# Minibinder side chains at a helical face of a colicin-like immunity protein

This site on the self-protective colicin-like immunity protein from Actinomycetes poses a problem of mixed chemistry. Exposed aromatic and aliphatic side chains lie among charged and polar ones, so a binder has to cover greasy surface while accommodating groups that normally face water. Here the binder is a helical miniprotein of 77 residues. All structures and binding outcomes described are computed, not measured.

Target sequence: MSESSGEQWLREGACQSIQKYRAGKITLRSLVNDLSSIFLELEELPYGEELRSQWWELEQIYAVALDRGYLHELPRQDELDIQETLDVLERLLS

Starting binder sequence: SIEDIRREILETISALEKLLPKVKDPEDRDFVTFLIELLSRYYVALGKGGVTAKELGRVFVDIGIAKRLIPRIAAKQ

In silico complex, binder last:
């Protein structure tokens, strides 16, 4: 399976956003926004459906937190779920 | 059916788009904008096929969030 330079740049950009989020340098909102733009471009690749599944998990955690008013104080389980999702994403992007 | 869900998504997006110009609070505008973008991506994905049952469940939850958000924000204006 061949990989284009554009694909490689998108994968690296996604990993950078994940790293920034883990380091506390960007918000969850910024992370989901960055990833949605990148993963839309990667959607047609063989691993695109799994990327979508994981990225939609992140978006739902964000949407539910906003709807219920605890975005600034995420429950521990949501934080753990985010980290697990990011671990899967990093493996898919590697 | 998938076509019924896609129609409901479009109706929900339309309602959110009609609400957006009236929303004054920056955080509310950001949430409305986020939901429009999210539902738009769901609409496209459902049209392509391959959406799993688990993913479809997420779509329904987020449609529900959007439908509850609309009257809450409208009441604040």
């Amino acid at each position: 399976m061949s990989e284009s330079s554009g694909e490689q740049w998108l994968r690296e950009g996604a990993c950078q956003s994940i790293q920034k989020y883990r380091a506390g340098k960007i918000t969850l909102r910024s992370l989901v926004n960055d990833l949605s733009s990148i993963f839309l471009e990667l959607e047609e690749l063989p691993y695109g459906e799994e990327l979508r599944s994981q990225w939609w998990e992140l978006e739902q955690i964000y949407a539910v937190a906003l709807d219920r008013g605890y975005l600034h104080e995420l429950p521990r389980q949501d934080e753990l779920d985010i980290q697990e999702t990011l671990d899967v994403l990093e493996r898919l992007l590697s | 059916s998938i076509e019924d869900i896609r129609r409901e998504i479009l109706e929900t997006i339309s309602a959110l788009e009609k609400l957006l110009p009236k929303v004054k609070d920056p955080e509310d505008r950001d949430f409305v904008t986020f939901l429009i973008e999210l539902l738009s991506r769901y609409y496209v994905a459902l049209g392509k096929g391959g959406v799993t049952a688990k993913e479809l469940g997420r779509v329904f939850v987020d449609i529900g969030i959007a439908k509850r958000l609309i009257p809450r924000i409208a009441a604040k204006q």

Each mutant is built on and compared with the template, the best design up to that point. Target residues are always labelled as such, and all others belong to the binder.

## Charged positions on helices 2 and 3

Compared with the starting template, the binder carrying Arg41Trp shows a large loss of predicted affinity. Arg41, on helix 2, lies against target Trp55 and forms a salt bridge with target Glu59. The mutant cannot be placed reliably on the target, so its contacts are unknown. The rigid indole may be too bulky, or the lost charge may matter in this template.

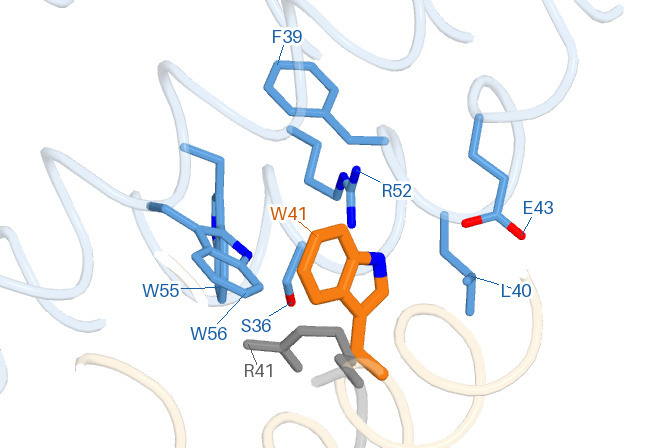
Arg41Trp, with the old side chain in gray, the new one in orange, and target residues including Ser36, Trp55 and Trp56 in blue. Throughout, dashed lines are the polar contacts of just the one model drawn; a bond that most other predictions lack is treated as absent in the text.

Think of Arg72Met as a major downgrade to predicted binding. Arg72, on helix 3, pairs with target Asp67, which neutral methionine cannot do. No dependable model of the complex emerges, but losing that salt bridge is a plausible cause.

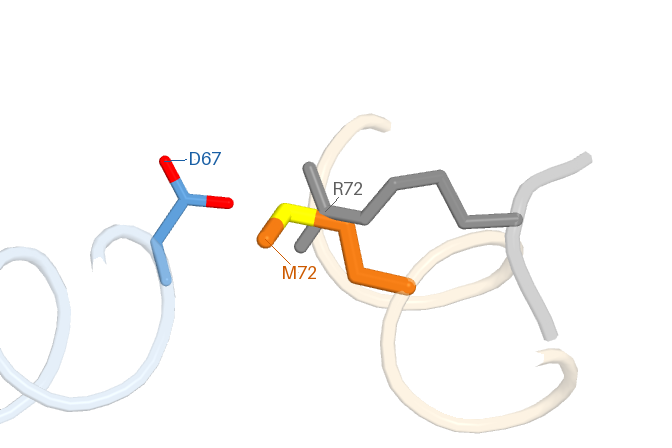
Arg72Met beside target Asp67.

Tyr42Arg+Arg58His makes predicted binding much stronger. On helix 2, Arg42 keeps tyrosine's contact with target Trp56 and adds a salt bridge to target Glu59. On helix 3, His58 gives up arginine's salt bridge to target Glu57, but still rests against target Trp56, Glu57 and Gln60, hydrogen bonding to the last. Arginine seems well suited to position 42, between an aromatic ring and an acid, although neither mutation is tested alone. This mutant becomes the template.

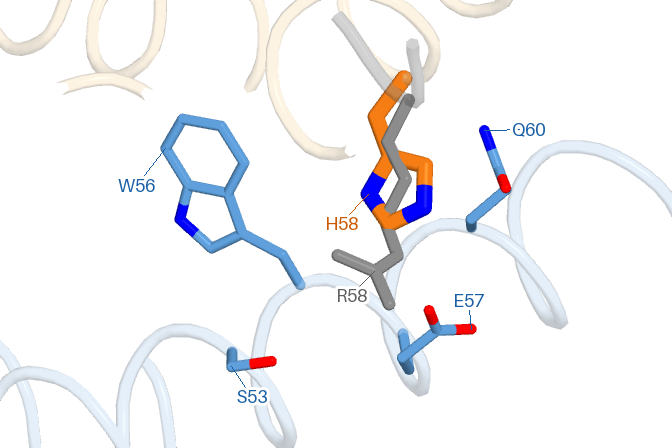
Arg58His with target Ser53, Trp56, Glu57 and Gln60.

## The nonpolar patch, the loop and the polar face of helix 3

The binding outlook for Phe34Val is likely negative. Phe34, on helix 2, spans target Arg29, Val32, Tyr62 and Ala63, whereas valine reaches only target Tyr62. The shorter side chain probably leaves much of this patch uncovered.

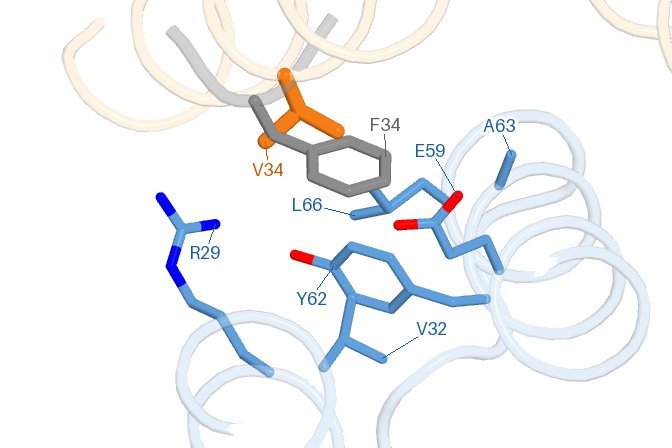
Phe34Val with target residues including Arg29, Val32, Tyr62 and Ala63.

For Val51Glu, the computed verdict is a severely impaired binder. Val51 sits in the loop between helices 2 and 3 and only grazes target Arg52. Glutamate might seem a natural partner for that arginine, but the mutant has no trustworthy bound arrangement, and the contacts do not explain the loss.

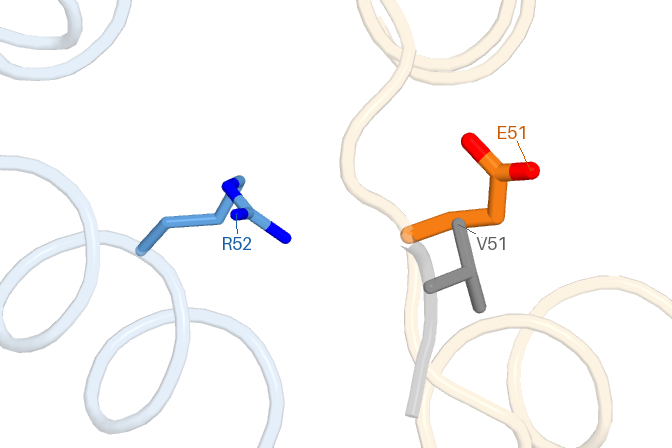
Val51Glu near target Arg52.

Relative to the template, the binder carrying Asp62Asn shows essentially no change in predicted affinity. Asp62, on helix 3, makes marginal contact with target Gln60, and asparagine forms a hydrogen bond to it. That bond may merely replace one with water. Asp62 stays.

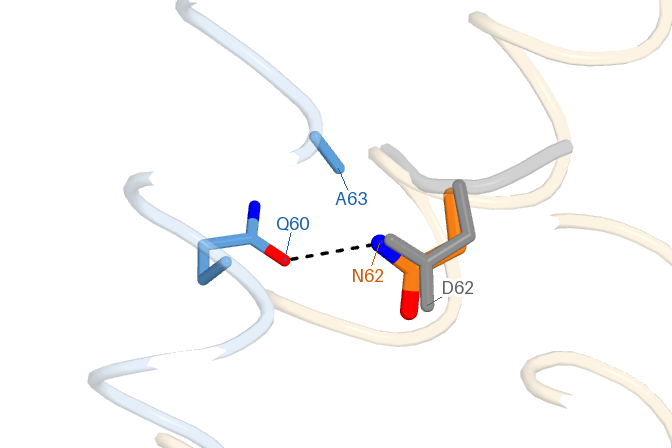
Asp62Asn with target Gln60 and Ala63.

Phe31Leu counts as a downgrade to modelled binding. Both side chains touch target Leu66 from helix 2, but in the mutant, nearby Phe34 loses contact with target Ala63. The cost may therefore be indirect, arising from a shift in local packing.

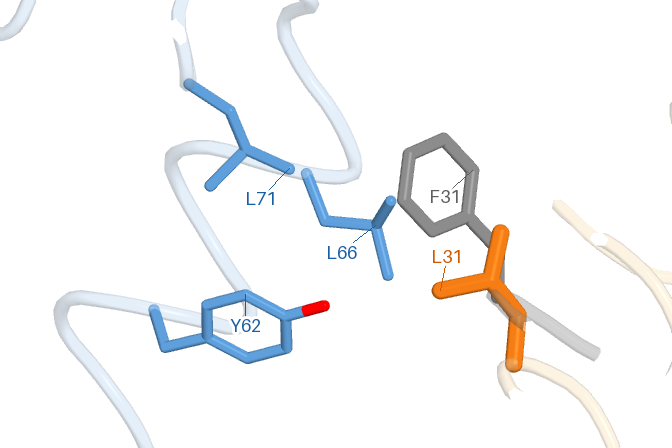
Phe31Leu with target Tyr62, Leu66 and Leu71.

Phe31Leu+Arg72Val is predicted to make binding much weaker. Leu31 again meets target Leu66, while Val72 loses both arginine's salt bridge to target Asp67 and its hydrogen bond to that residue's backbone. A new contact between Val59 and target Trp56 does not compensate. The drop exceeds that of Phe31Leu alone, again suggesting that Arg72 is an anchor.

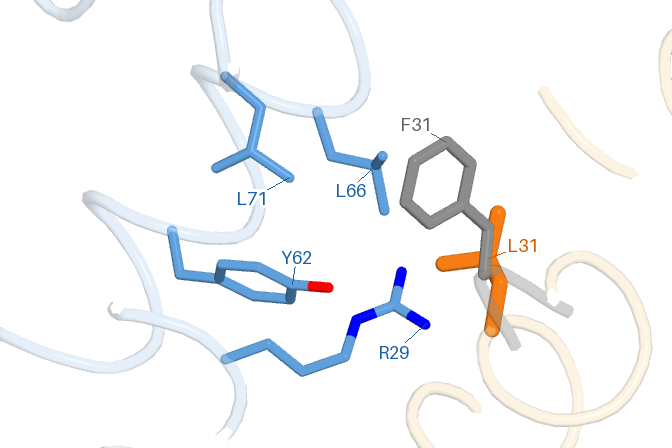
Phe31Leu in the double mutant, with target Arg29, Tyr62, Leu66 and Leu71.

## Positions facing target Gln60, Leu66 and Asp67

For Val61Glu+Leu69Gln, the predicted binding outlook is positive. Both positions lie on helix 3. Val61 simply rests against target Gln60, whereas Glu61 hydrogen bonds to it and touches target Val64. Leu69 has no persistent partner, but Gln69 hydrogen bonds to the side chain and backbone of target Asp67.

Arg42 and Asp62 also gain hydrogen bonds to target Gln60, and Val59 meets target Trp56. The richer polar network probably underlies the gain, though each mutation's share is unknown. Both enter the template.

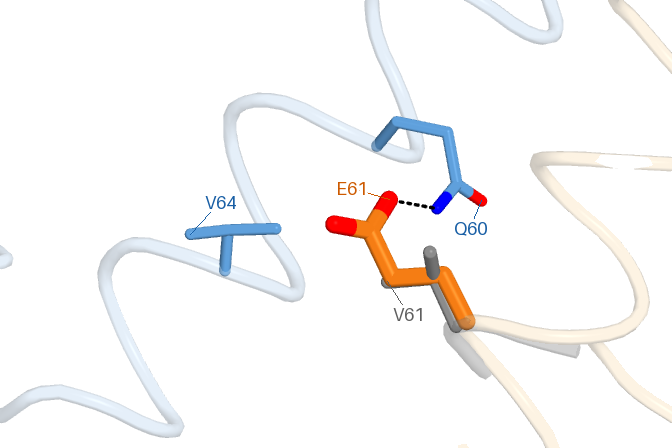
Val61Glu with target Gln60 and Val64.

The modelled verdict on Phe31Ile+Arg68Asp is a greatly impaired binder. Ile31 retains the contact with target Leu66. On helix 3, the binder's Arg68 forms a salt bridge with target Asp67, despite lying near the target's own Arg68. Aspartate turns that pairing into a meeting of two acids. The hydrogen bond from Arg42 to target Gln60 and the contact of Glu61 with target Val64 also disappear. Repulsion is a likely cause, but isoleucine may contribute.

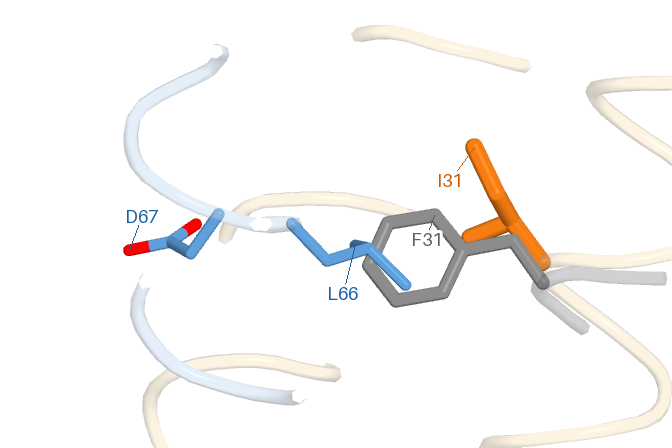
Phe31Ile with target Leu66 and Asp67.

Against the template, the binder carrying Gly50Tyr+Glu61Tyr shows a loss of computed affinity. In the loop, the backbone hydrogen bond between Gly50 and target Arg52 gives way to a glancing contact. Tyr61 still touches target Val64, but hydrogen bonds to target Arg68 instead of target Gln60. Arg42 also loses its bond to target Gln60, and Ile65 separates from target Val64. Either an altered loop or a disturbed polar network could be responsible.

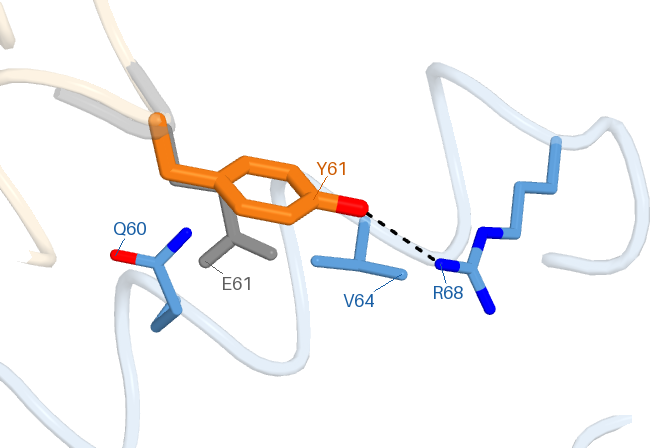
Glu61Tyr with target Gln60, Val64 and Arg68.

Think of Phe31Ala as an upgrade to predicted binding. Alanine still touches target Leu66, which Gln69 now reaches too. Arg41 gains contact with target Ser36, and the binder's Arg68 no longer crowds target Arg68, although Glu61 leaves target Val64. A methyl group may let the helices settle where phenylalanine and branched leucine do not. This mutant becomes the template.

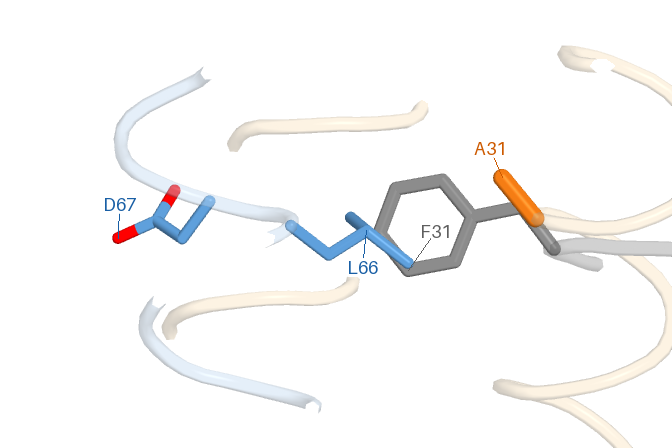
Phe31Ala with target Leu66 and Asp67.

## Helix 2 opposite target Glu59 and Arg29

Arg41Val leaves expected binding about the same. Valine loses the salt bridge to target Glu59 and the contact with target Ser36, but lies against target Trp55 and Trp56. Arg42 also pairs with target Glu59 in this template, which may make the charge at position 41 dispensable. Arg41Trp lacks that support and adds far more bulk than valine. The template keeps Arg41.

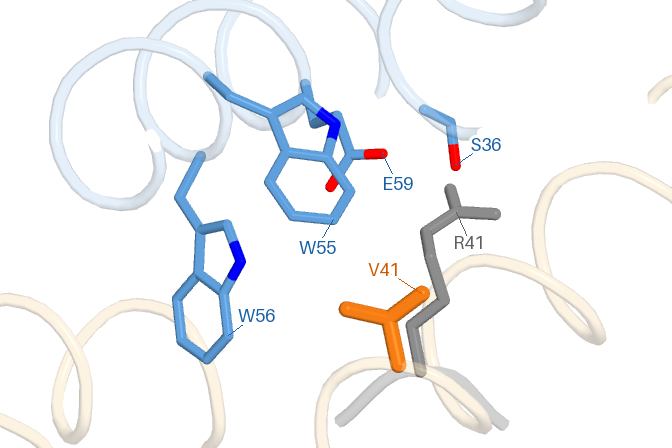
Arg41Val with target Ser36, Trp55, Trp56 and Glu59.

The computed binding outlook for Leu38Tyr is negative. Leu38 rests on target Glu59, and tyrosine adds a contact with target Ala63 and a hydrogen bond to target Gln60. However, Arg42 loses its own bond to that glutamine, His58 leaves target Trp56, and Arg41 leaves target Ser36. The larger ring appears to make its contacts at its neighbours' expense.

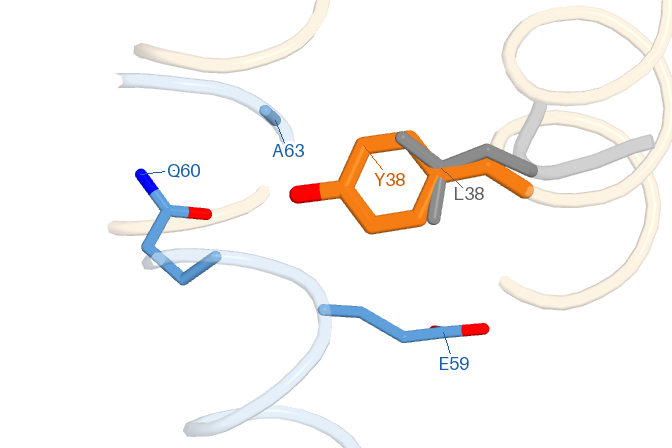
Leu38Tyr with target Glu59, Gln60 and Ala63.

For Asp30Glu+Asp62Ile, the predicted verdict is an impaired binder. Glu30, on helix 2, preserves aspartate's salt bridge with target Arg29. Ile62 touches target Gln60 but cannot reproduce aspartate's hydrogen bond. Arg42 also loses its bond to that glutamine, and His58 loses its contact with target Trp56 and its bond to target Glu57. A thinner polar network may explain the result, though the two mutations cannot be separated.

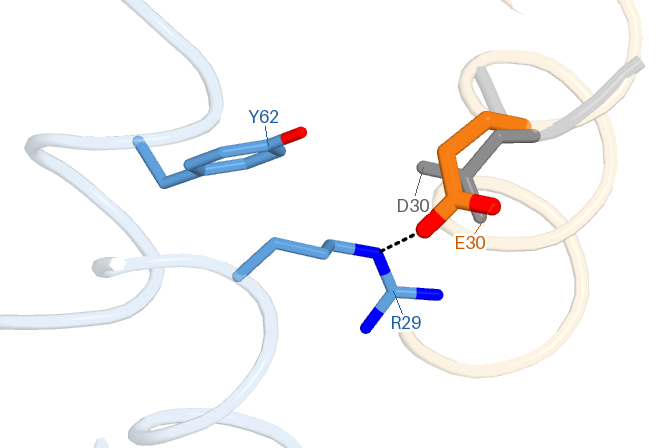
Asp30Glu with target Arg29 and Tyr62.

In comparison to the template, the binder carrying Asp30Glu+Arg42Met shows a loss of predicted affinity. Here Glu30 only brushes target Arg29, without a salt bridge. Met42 stays against target Trp56 but forfeits arginine's salt bridge to target Glu59 and hydrogen bond to target Gln60. The polar losses at either position could account for the decline.

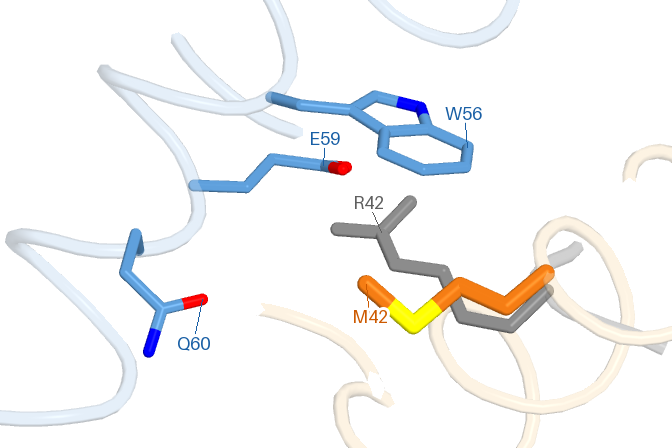
Arg42Met with target Trp56, Glu59 and Gln60.

## The whole interface

The best design carries Phe31Ala+Tyr42Arg+Arg58His+Val61Glu+Leu69Gln. It is predicted to bind far better than the starting binder, and its interface is modelled with confidence.

Final binder sequence: SIEDIRREILETISALEKLLPKVKDPEDRDAVTFLIELLSRRYVALGKGGVTAKELGHVFEDIGIAKRQIPRIAAKQ

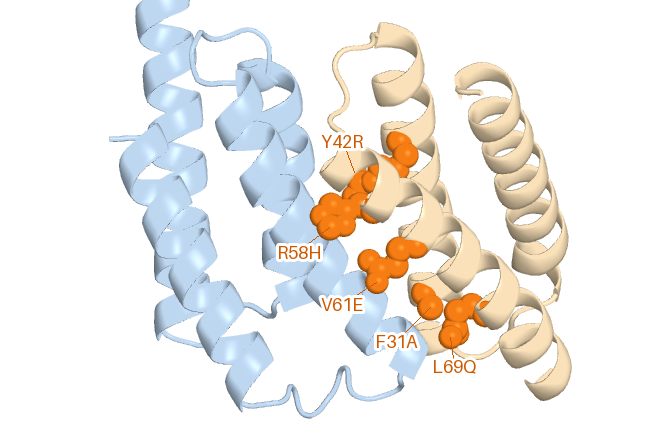
The final complex, with the target in pale blue, the binder in pale orange, and side chains that differ from the start as orange spheres.

On helix 2, the predictions favor a large ring at position 34 to cover the patch around target Tyr62, a small alanine at 31, and leucine over tyrosine at 38. The best design uses Arg42 to link target Trp56, Glu59 and Gln60, and Asp30 to pair with target Arg29, though the evidence for both comes from double mutants. With Arg42 present, position 41 accepts arginine or valine.

On helix 3, they favor polar partners for two target residues. His58, Glu61 and either aspartate or asparagine at 62 surround target Gln60, while Arg68, Gln69 and Arg72 engage target Asp67. Of these, Arg72 has the most direct support.

The predictions argue against nonpolar replacements at 72, tryptophan at 41, leucine at 31, valine at 34 and glutamate at 51. Less directly, they disfavor an acid at 68, isoleucine at 62 and tyrosines at 50 and 61. Overall, they favor side chains that satisfy the target's polar groups while leaving room for neighbouring contacts.